# Fitting a nanobody to the molybdopterin synthase sulfur carrier subunit

The target was the molybdopterin synthase sulfur carrier subunit, with this sequence: MTTIRVVLPAPLRTMVGLEREVDVTVQGEVTQRAVLDVLEREYPALLGTIRGRADGRRRAFIRFFACEEDLSHEDPDAPLPEAVVAGREPYIVLGAMAGG

The binder was a nanobody (VHH) that began as: QVQLQESGGGLVQAGGSLRLSCAASGGTFIFDTMGWFRQAPGKEREFVAASIEDVDFRYYADSVRGRFTISRDNAKNTVYLEMNSLKPEDTAVYYCAATRNNSYLHIEPEEYDFWGQGTQVTVSS

Structure prediction before any mutation:
Amino acid sequence: MTTIRVVLPAPLRTMVGLEREVDVTVQGEVTQRAVLDVLEREYPALLGTIRGRADGRRRAFIRFFACEEDLSHEDPDAPLPEAVVAGREPYIVLGAMAGG
Amino acid sequence: QVQLQESGGGLVQAGGSLRLSCAASGGTFIFDTMGWFRQAPGKEREFVAASIEDVDFRYYADSVRGRFTISRDNAKNTVYLEMNSLKPEDTAVYYCAATRNNSYLHIEPEEYDFWGQGTQVTVSS
Repeated sequence: MTTIRVVLPAPLRTMVGLEREVDVTVQGEVTQRAVLDVLEREYPALLGTIRGRADGRRRAFIRFFACEEDLSHEDPDAPLPEAVVAGREPYIVLGAMAGG
Repeated sequence: QVQLQESGGGLVQAGGSLRLSCAASGGTFIFDTMGWFRQAPGKEREFVAASIEDVDFRYYADSVRGRFTISRDNAKNTVYLEMNSLKPEDTAVYYCAATRNNSYLHIEPEEYDFWGQGTQVTVSS
């Protein structure tokens, strides 16, 4: 069992009543998919906000980061960086916007 | 009323280091997102780094990742850009920028509301 620190943007935190970080416990291999699967299971209000409900794909303008790197286009089944698995760095979900 | 003022630019040899500062004045609030952009002659202004206070997140353009560090001192309303291992291609006018849009990564110049006048950084070989 591995506890992963997940950071959500303010709109999503408001939906689930969280401050800044939430702990997600993953069984087995720690991947982006595994973290997001547990997150959505524990917080069903997030379903459809990060990944599409039908296809499970990252929604447009959602980005994933860890260790100051953009993981949004990485294989979702690849292991997360050691620093994230160790709890030293969070897995971060952000929106990205064009100016407005 | 809000003003951003960059400082710390100059001439440095390749491999050297430089620290830029950007002080905010004319207001009494802290911006959520502050960042740095740069513009080399004949090129468009490009993203360098941003700091998003709400989520304590810092992000860097690939060309500077591992060499540049953005930081903030909220007591002084100042953002810094520590530039190490400088290369001639880092030569540009560096601009500080700020906005209040929370929890979003702003990598386009159009997304920032306030801008400094710029400070020149020149890296010689």

The modelled site included target strands bearing the hydrophobic residues V7, F65, I92 and L94, along with R63. Target A10, P11 and R13 lay in a helical segment, while loops supplied P9, R20, F61 and the acidic run E68, E69 and D70. Numbering is sequential along each chain and follows no antibody scheme.

All structures and binding effects described here were computed, and none was measured. Each variant was compared with the parent sequence, meaning the best design up to that point. The starting nanobody could not be placed reliably on the target.

## The binding loops and the target's strands

The first substitution, V55W, replaced a small branched side chain in the binder's CDR2 with a large indole ring. With no dependable starting pose, the valine's partners were unknown. The change was predicted to diminish binding. The variant's placement was also uncertain, so contacts could not explain the result.

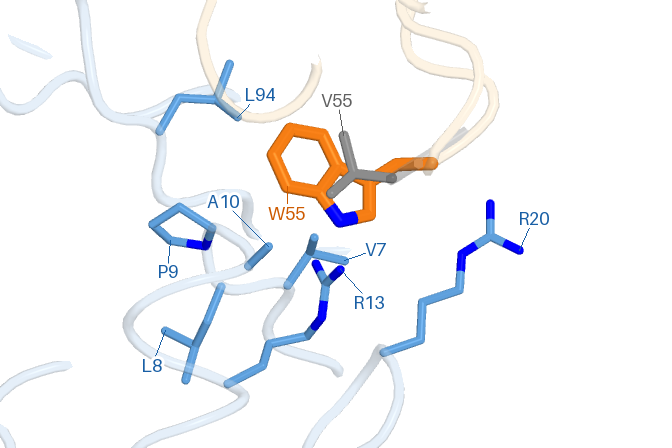
Binder V55W is shown near target V7, P9, R13 and L94, with the old side chain gray, the new one orange and target residues blue. These views use one predicted model apiece and draw its polar contacts as dashes; a bond that most other predictions lack is treated as absent in the text.

I52W+E110N enlarged a hydrophobic residue in CDR2 and removed a negative charge from CDR3, neither of which had known contacts. This pair was predicted to be damaging. Again no reliable complex emerged, and the effects of the two substitutions could not be separated.

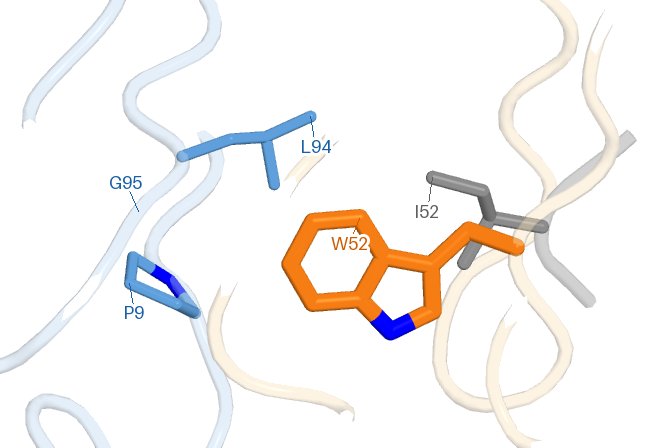
Binder I52W is shown with target P9, L94 and G95.

F57L exchanged an aromatic CDR2 residue, whose partners were likewise unknown, for a smaller aliphatic one. It was predicted to boost binding greatly, and the variant became the parent sequence. The nanobody now took up a defined pose, with L57 resting against target F65. Leucine probably kept the hydrophobic character suited to this strand surface while fitting where a rigid ring could not.

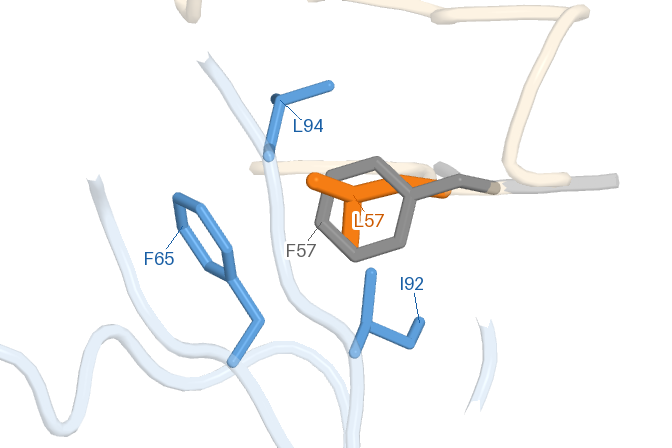
Binder F57L is shown with target F65, I92 and L94.

## CDR2 around target F65 and R20

In the new parent sequence, binder D56 formed a salt bridge with target R20, while its neighbour L57 met target F65. D56A+L57Q removed the charge from the first and made the second polar. The combination was predicted to be highly damaging, and the pose became uncertain. Losing the ion pair, or setting an amide against an aromatic surface, could each have contributed.

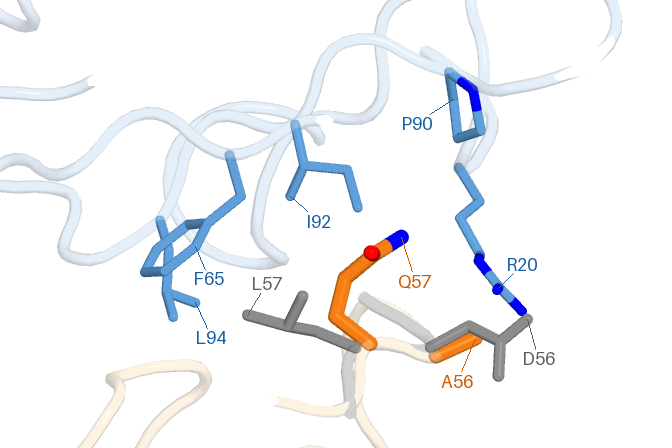
Binder D56A+L57Q is laid onto the earlier design's pose, beside target R20, F65, I92 and L94.

L57I+N102Y reshaped the leucine that touched target F65 and added a ring at a CDR3 position with no consistent partner. Binding was predicted to diminish sharply, and no trustworthy pose remained. Isoleucine branches closer to the backbone than leucine and may have fitted poorly, but the tyrosine could equally have been responsible.

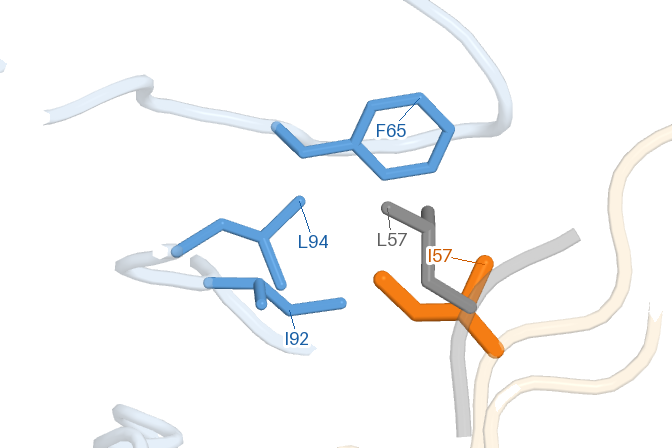
Binder L57I is shown with target F65, I92 and L94.

D56G+L57Y altered the binder's partners for target R20 and F65, removing one side chain and making the other aromatic. This variant was predicted to be severely damaging and could not be placed with confidence. A ring at position 57 may have recreated the starting phenylalanine's difficulty, while glycine gave up the charge and may have loosened the loop.

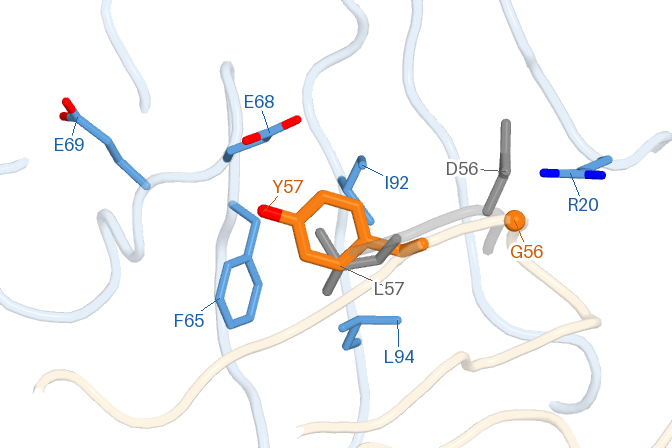
Binder D56G+L57Y is shown with target R20, F65, E68, E69, I92 and L94.

## CDR2 and the charged edges of the site

Binder Y59, further along CDR2, lay against target F65 and D70. Shortening it through Y59V was predicted to diminish binding. The pose survived, and valine still touched F65, but the contact with D70 was gone. Tyrosine's length apparently let it span the distance from the hydrophobic strand to the acidic loop.

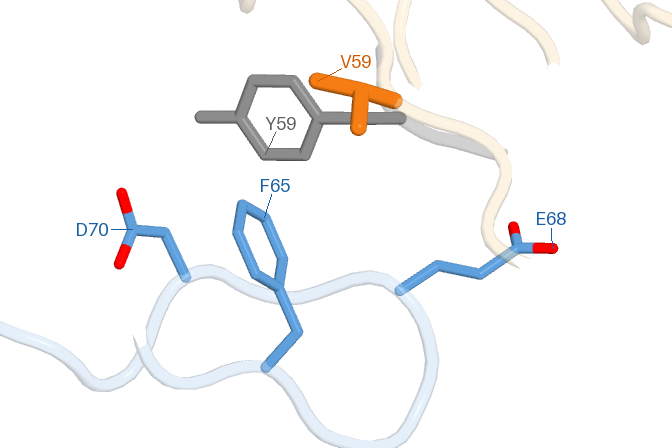
Binder Y59V is shown with target F65, E68 and D70.

D54W changed the CDR2 aspartate facing the target's helical segment. That residue sat against target A10, hydrogen-bonded to its backbone and formed a salt bridge with target R13. Tryptophan here was predicted to be very damaging, leaving no dependable pose. A bulky neutral ring cannot replace a carboxylate's pairing with arginine, and it may also have crowded the helix.

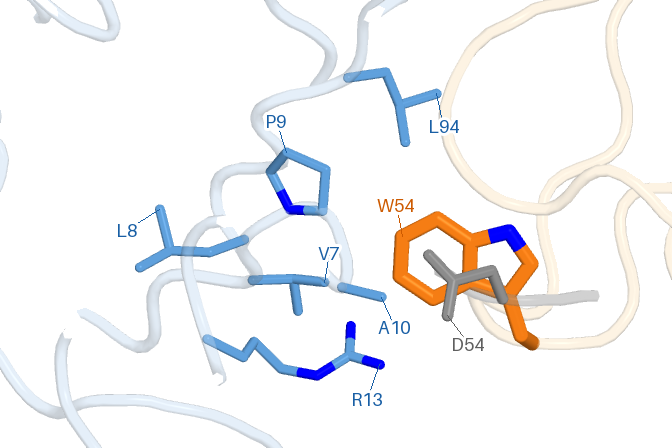
Binder D54W is shown with target V7, P9, A10 and R13.

I52L+D54S combined a change at binder I52, which only grazed target L94, with a small polar replacement for the aspartate that engaged target A10 and R13. Together they were predicted to diminish binding greatly, and the nanobody's position became unclear. Serine can form hydrogen bonds but carries no charge, so the missing salt bridge was a plausible cause, although this pair did not isolate it.

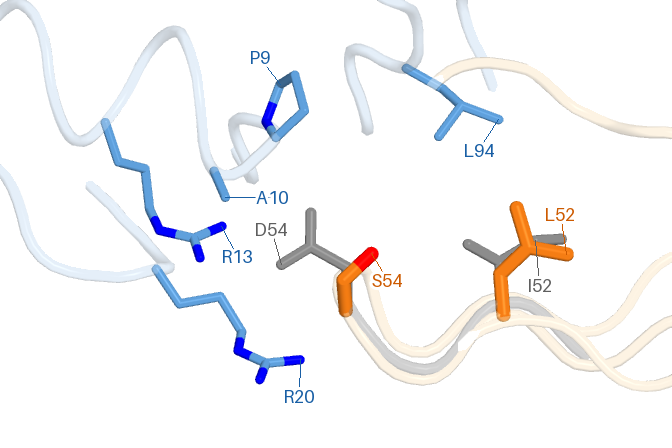
Binder I52L+D54S is shown with target P9, A10, R13, R20 and L94.

L57Y+Y59K replaced binder residues that both leaned on target F65, with Y59 also reaching target D70. The result was predicted to be strongly damaging. No reliable pose showed whether lysine could reach the acidic loop. Any attraction it offered was presumably outweighed by disturbed packing around F65, from either substitution or both.

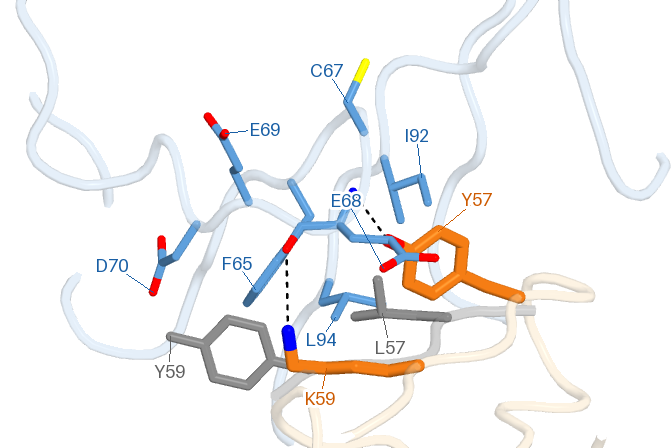
Binder L57Y+Y59K is shown with target F65, E68, E69, D70 and I92.

## The base of CDR3 and the middle of CDR2

Binder T99, near the start of CDR3, had no persistent contact with the target. T99I, which kept the branching but removed the hydroxyl, was predicted to be advantageous and joined F57L in the parent sequence. Isoleucine made no lasting target contact either. Elsewhere, however, binder Y104 gained a hydrogen bond to the backbone of target F61 and settled against target R63 and L94, while binder D54 stopped packing against target A10. The benefit was therefore probably indirect, arising from a change in how CDR3 was supported.

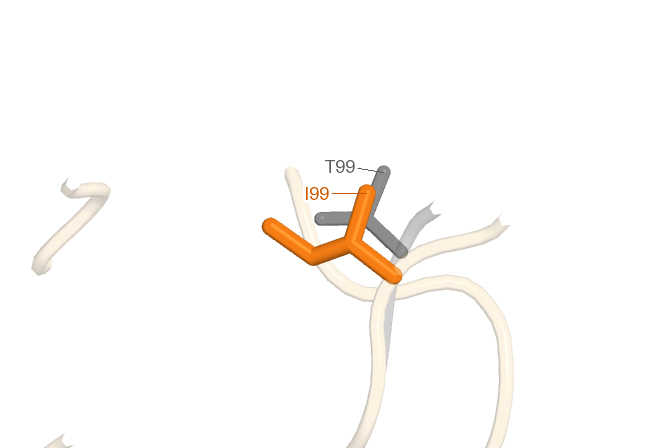
Binder T99I is shown with no target residue close enough to be drawn.

In this parent sequence, binder V55 nestled among target V7, P9, I92 and L94. V55I lengthened it by a single methylene group. That addition was predicted to diminish binding severely, and the defined pose was lost. Taken with the earlier tryptophan result, this suggested a snug hydrophobic recess with little room for anything larger than valine.

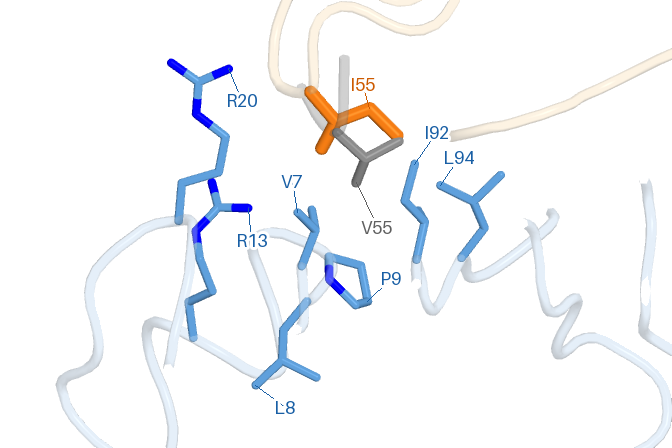
Binder V55I is shown with target V7, P9, I92 and L94.

D54S was then tried alone. The binder's aspartate hydrogen-bonded to the backbone of target A10, paired with target R13, and used its own backbone to bond with target R20. Serine was predicted to be highly damaging and gave no reliable complex. Since both a small and a large neutral replacement had fared badly, the carboxylate itself was probably what mattered. D54S might thus have accounted for the earlier I52L+D54S result, leaving the effect of I52L unknown.

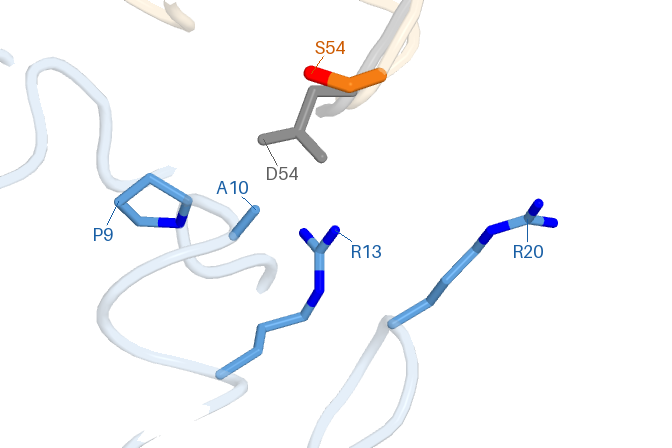
Binder D54S is shown with target P9, A10, R13 and R20.

L57F restored the starting residue where the binder's leucine now touched target F65 and I92. The reversal was predicted to diminish binding greatly, and the placement became uncertain once more. Even with T99I present, this position appeared to suit leucine's shape much better than an aromatic ring.

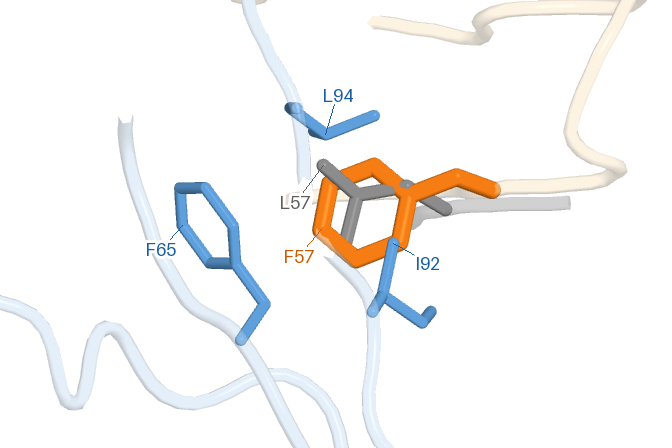
Binder L57F is shown with target F65, I92 and L94.

## CDR3 around target L94

N102L+H106F put hydrophobic side chains in place of two polar CDR3 residues, neither of which consistently touched the target. The pair was predicted to boost binding and was carried into the parent sequence. Binder L102 now met target L94, and binder F106 lay against target F65 and L94. Covering more of this nonpolar surface was the likely benefit, though neither substitution could be credited alone.

The surrounding contacts shifted too. Binder D54 gained packing against target P9 and A10, and binder Y59 reached target E69. Binder I52 lost touch with target L94, while binder Y104 gave up its hydrogen bond to target F61 and its contact with target G95.

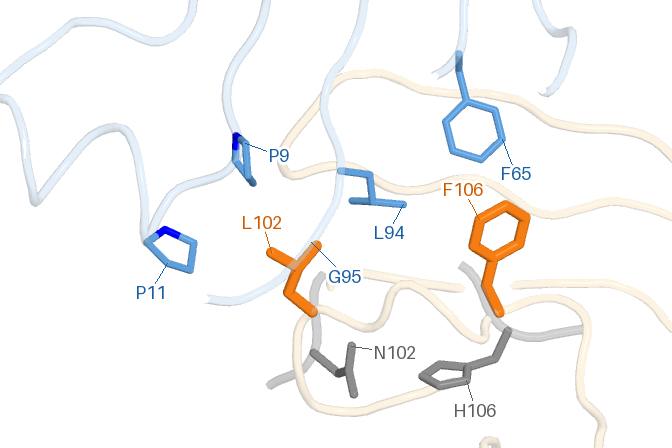
Binder N102L+H106F is shown with target P9, P11, F65, L94 and G95.

Y59G+Y104I replaced a tyrosine in each of CDR2 and CDR3. Binder Y59 had spanned target F65, E68, E69 and D70, while binder Y104 had rested on target F61, R63 and L94. Removing both rings was predicted to be very damaging, and no dependable pose remained. Glycine and isoleucine probably could not cover such broad surfaces, but their separate shares of the loss were unresolved.

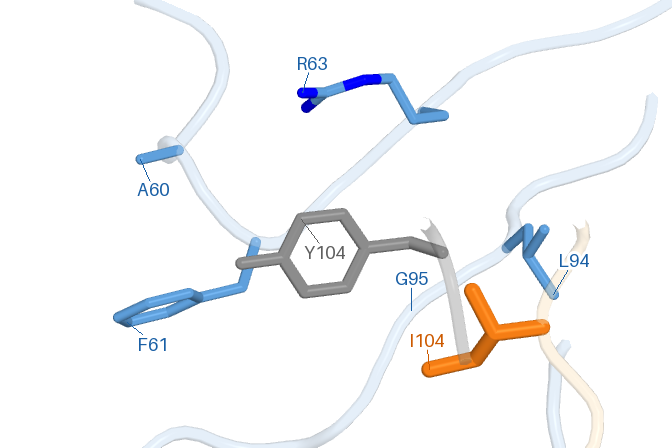
Binder Y104I is laid onto the earlier design's pose, beside target A60, F61, R63, L94 and G95.

## The whole interface

The best design carried F57L+T99I+N102L+H106F and had a confidently modelled interface. It was predicted to bind far better than the starting nanobody, and its sequence was: QVQLQESGGGLVQAGGSLRLSCAASGGTFIFDTMGWFRQAPGKEREFVAASIEDVDLRYYADSVRGRFTISRDNAKNTVYLEMNSLKPEDTAVYYCAAIRNLSYLFIEPEEYDFWGQGTQVTVSS

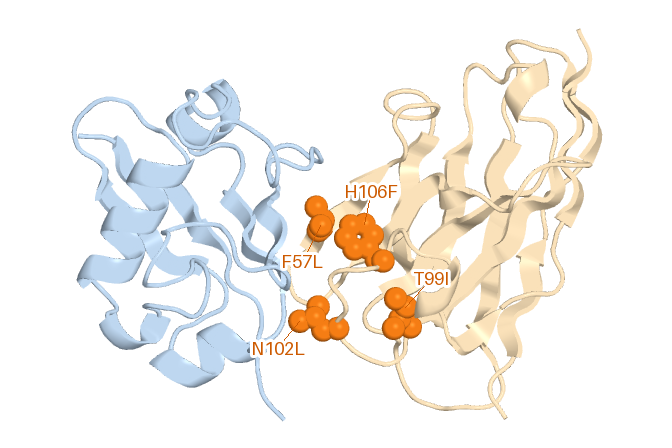
The whole final complex is shown with the target pale blue, the binder pale orange and side chains that differ from the start as orange spheres.

The predictions favored closely fitted hydrophobic side chains over the target's strands. In CDR2, that meant valine at 55 among target V7, P9, I92 and L94, and leucine at 57 against target F65 and I92. In CDR3, it meant L102 and F106 together over target L94, with I99 apparently helping indirectly and Y104 extending to target F61 and R63.

At the edges, they favored aspartate at binder position 54, facing target A10 and R13, and tyrosine at 59, reaching the acidic loop. The binder's framework residue R65 also formed a salt bridge with target E69 and a hydrogen bond to the backbone of target E68, although it was never varied.

The binder changes to avoid, on these predictions, were removing the charge at 54, enlarging 55, placing a ring at 57 and shortening 59. The case for keeping D56 and Y104 was less certain, because each was changed only alongside another residue. Added hydrophobic surface was favored in CDR3, whereas at CDR2 position 55 even one extra carbon was predicted to be costly.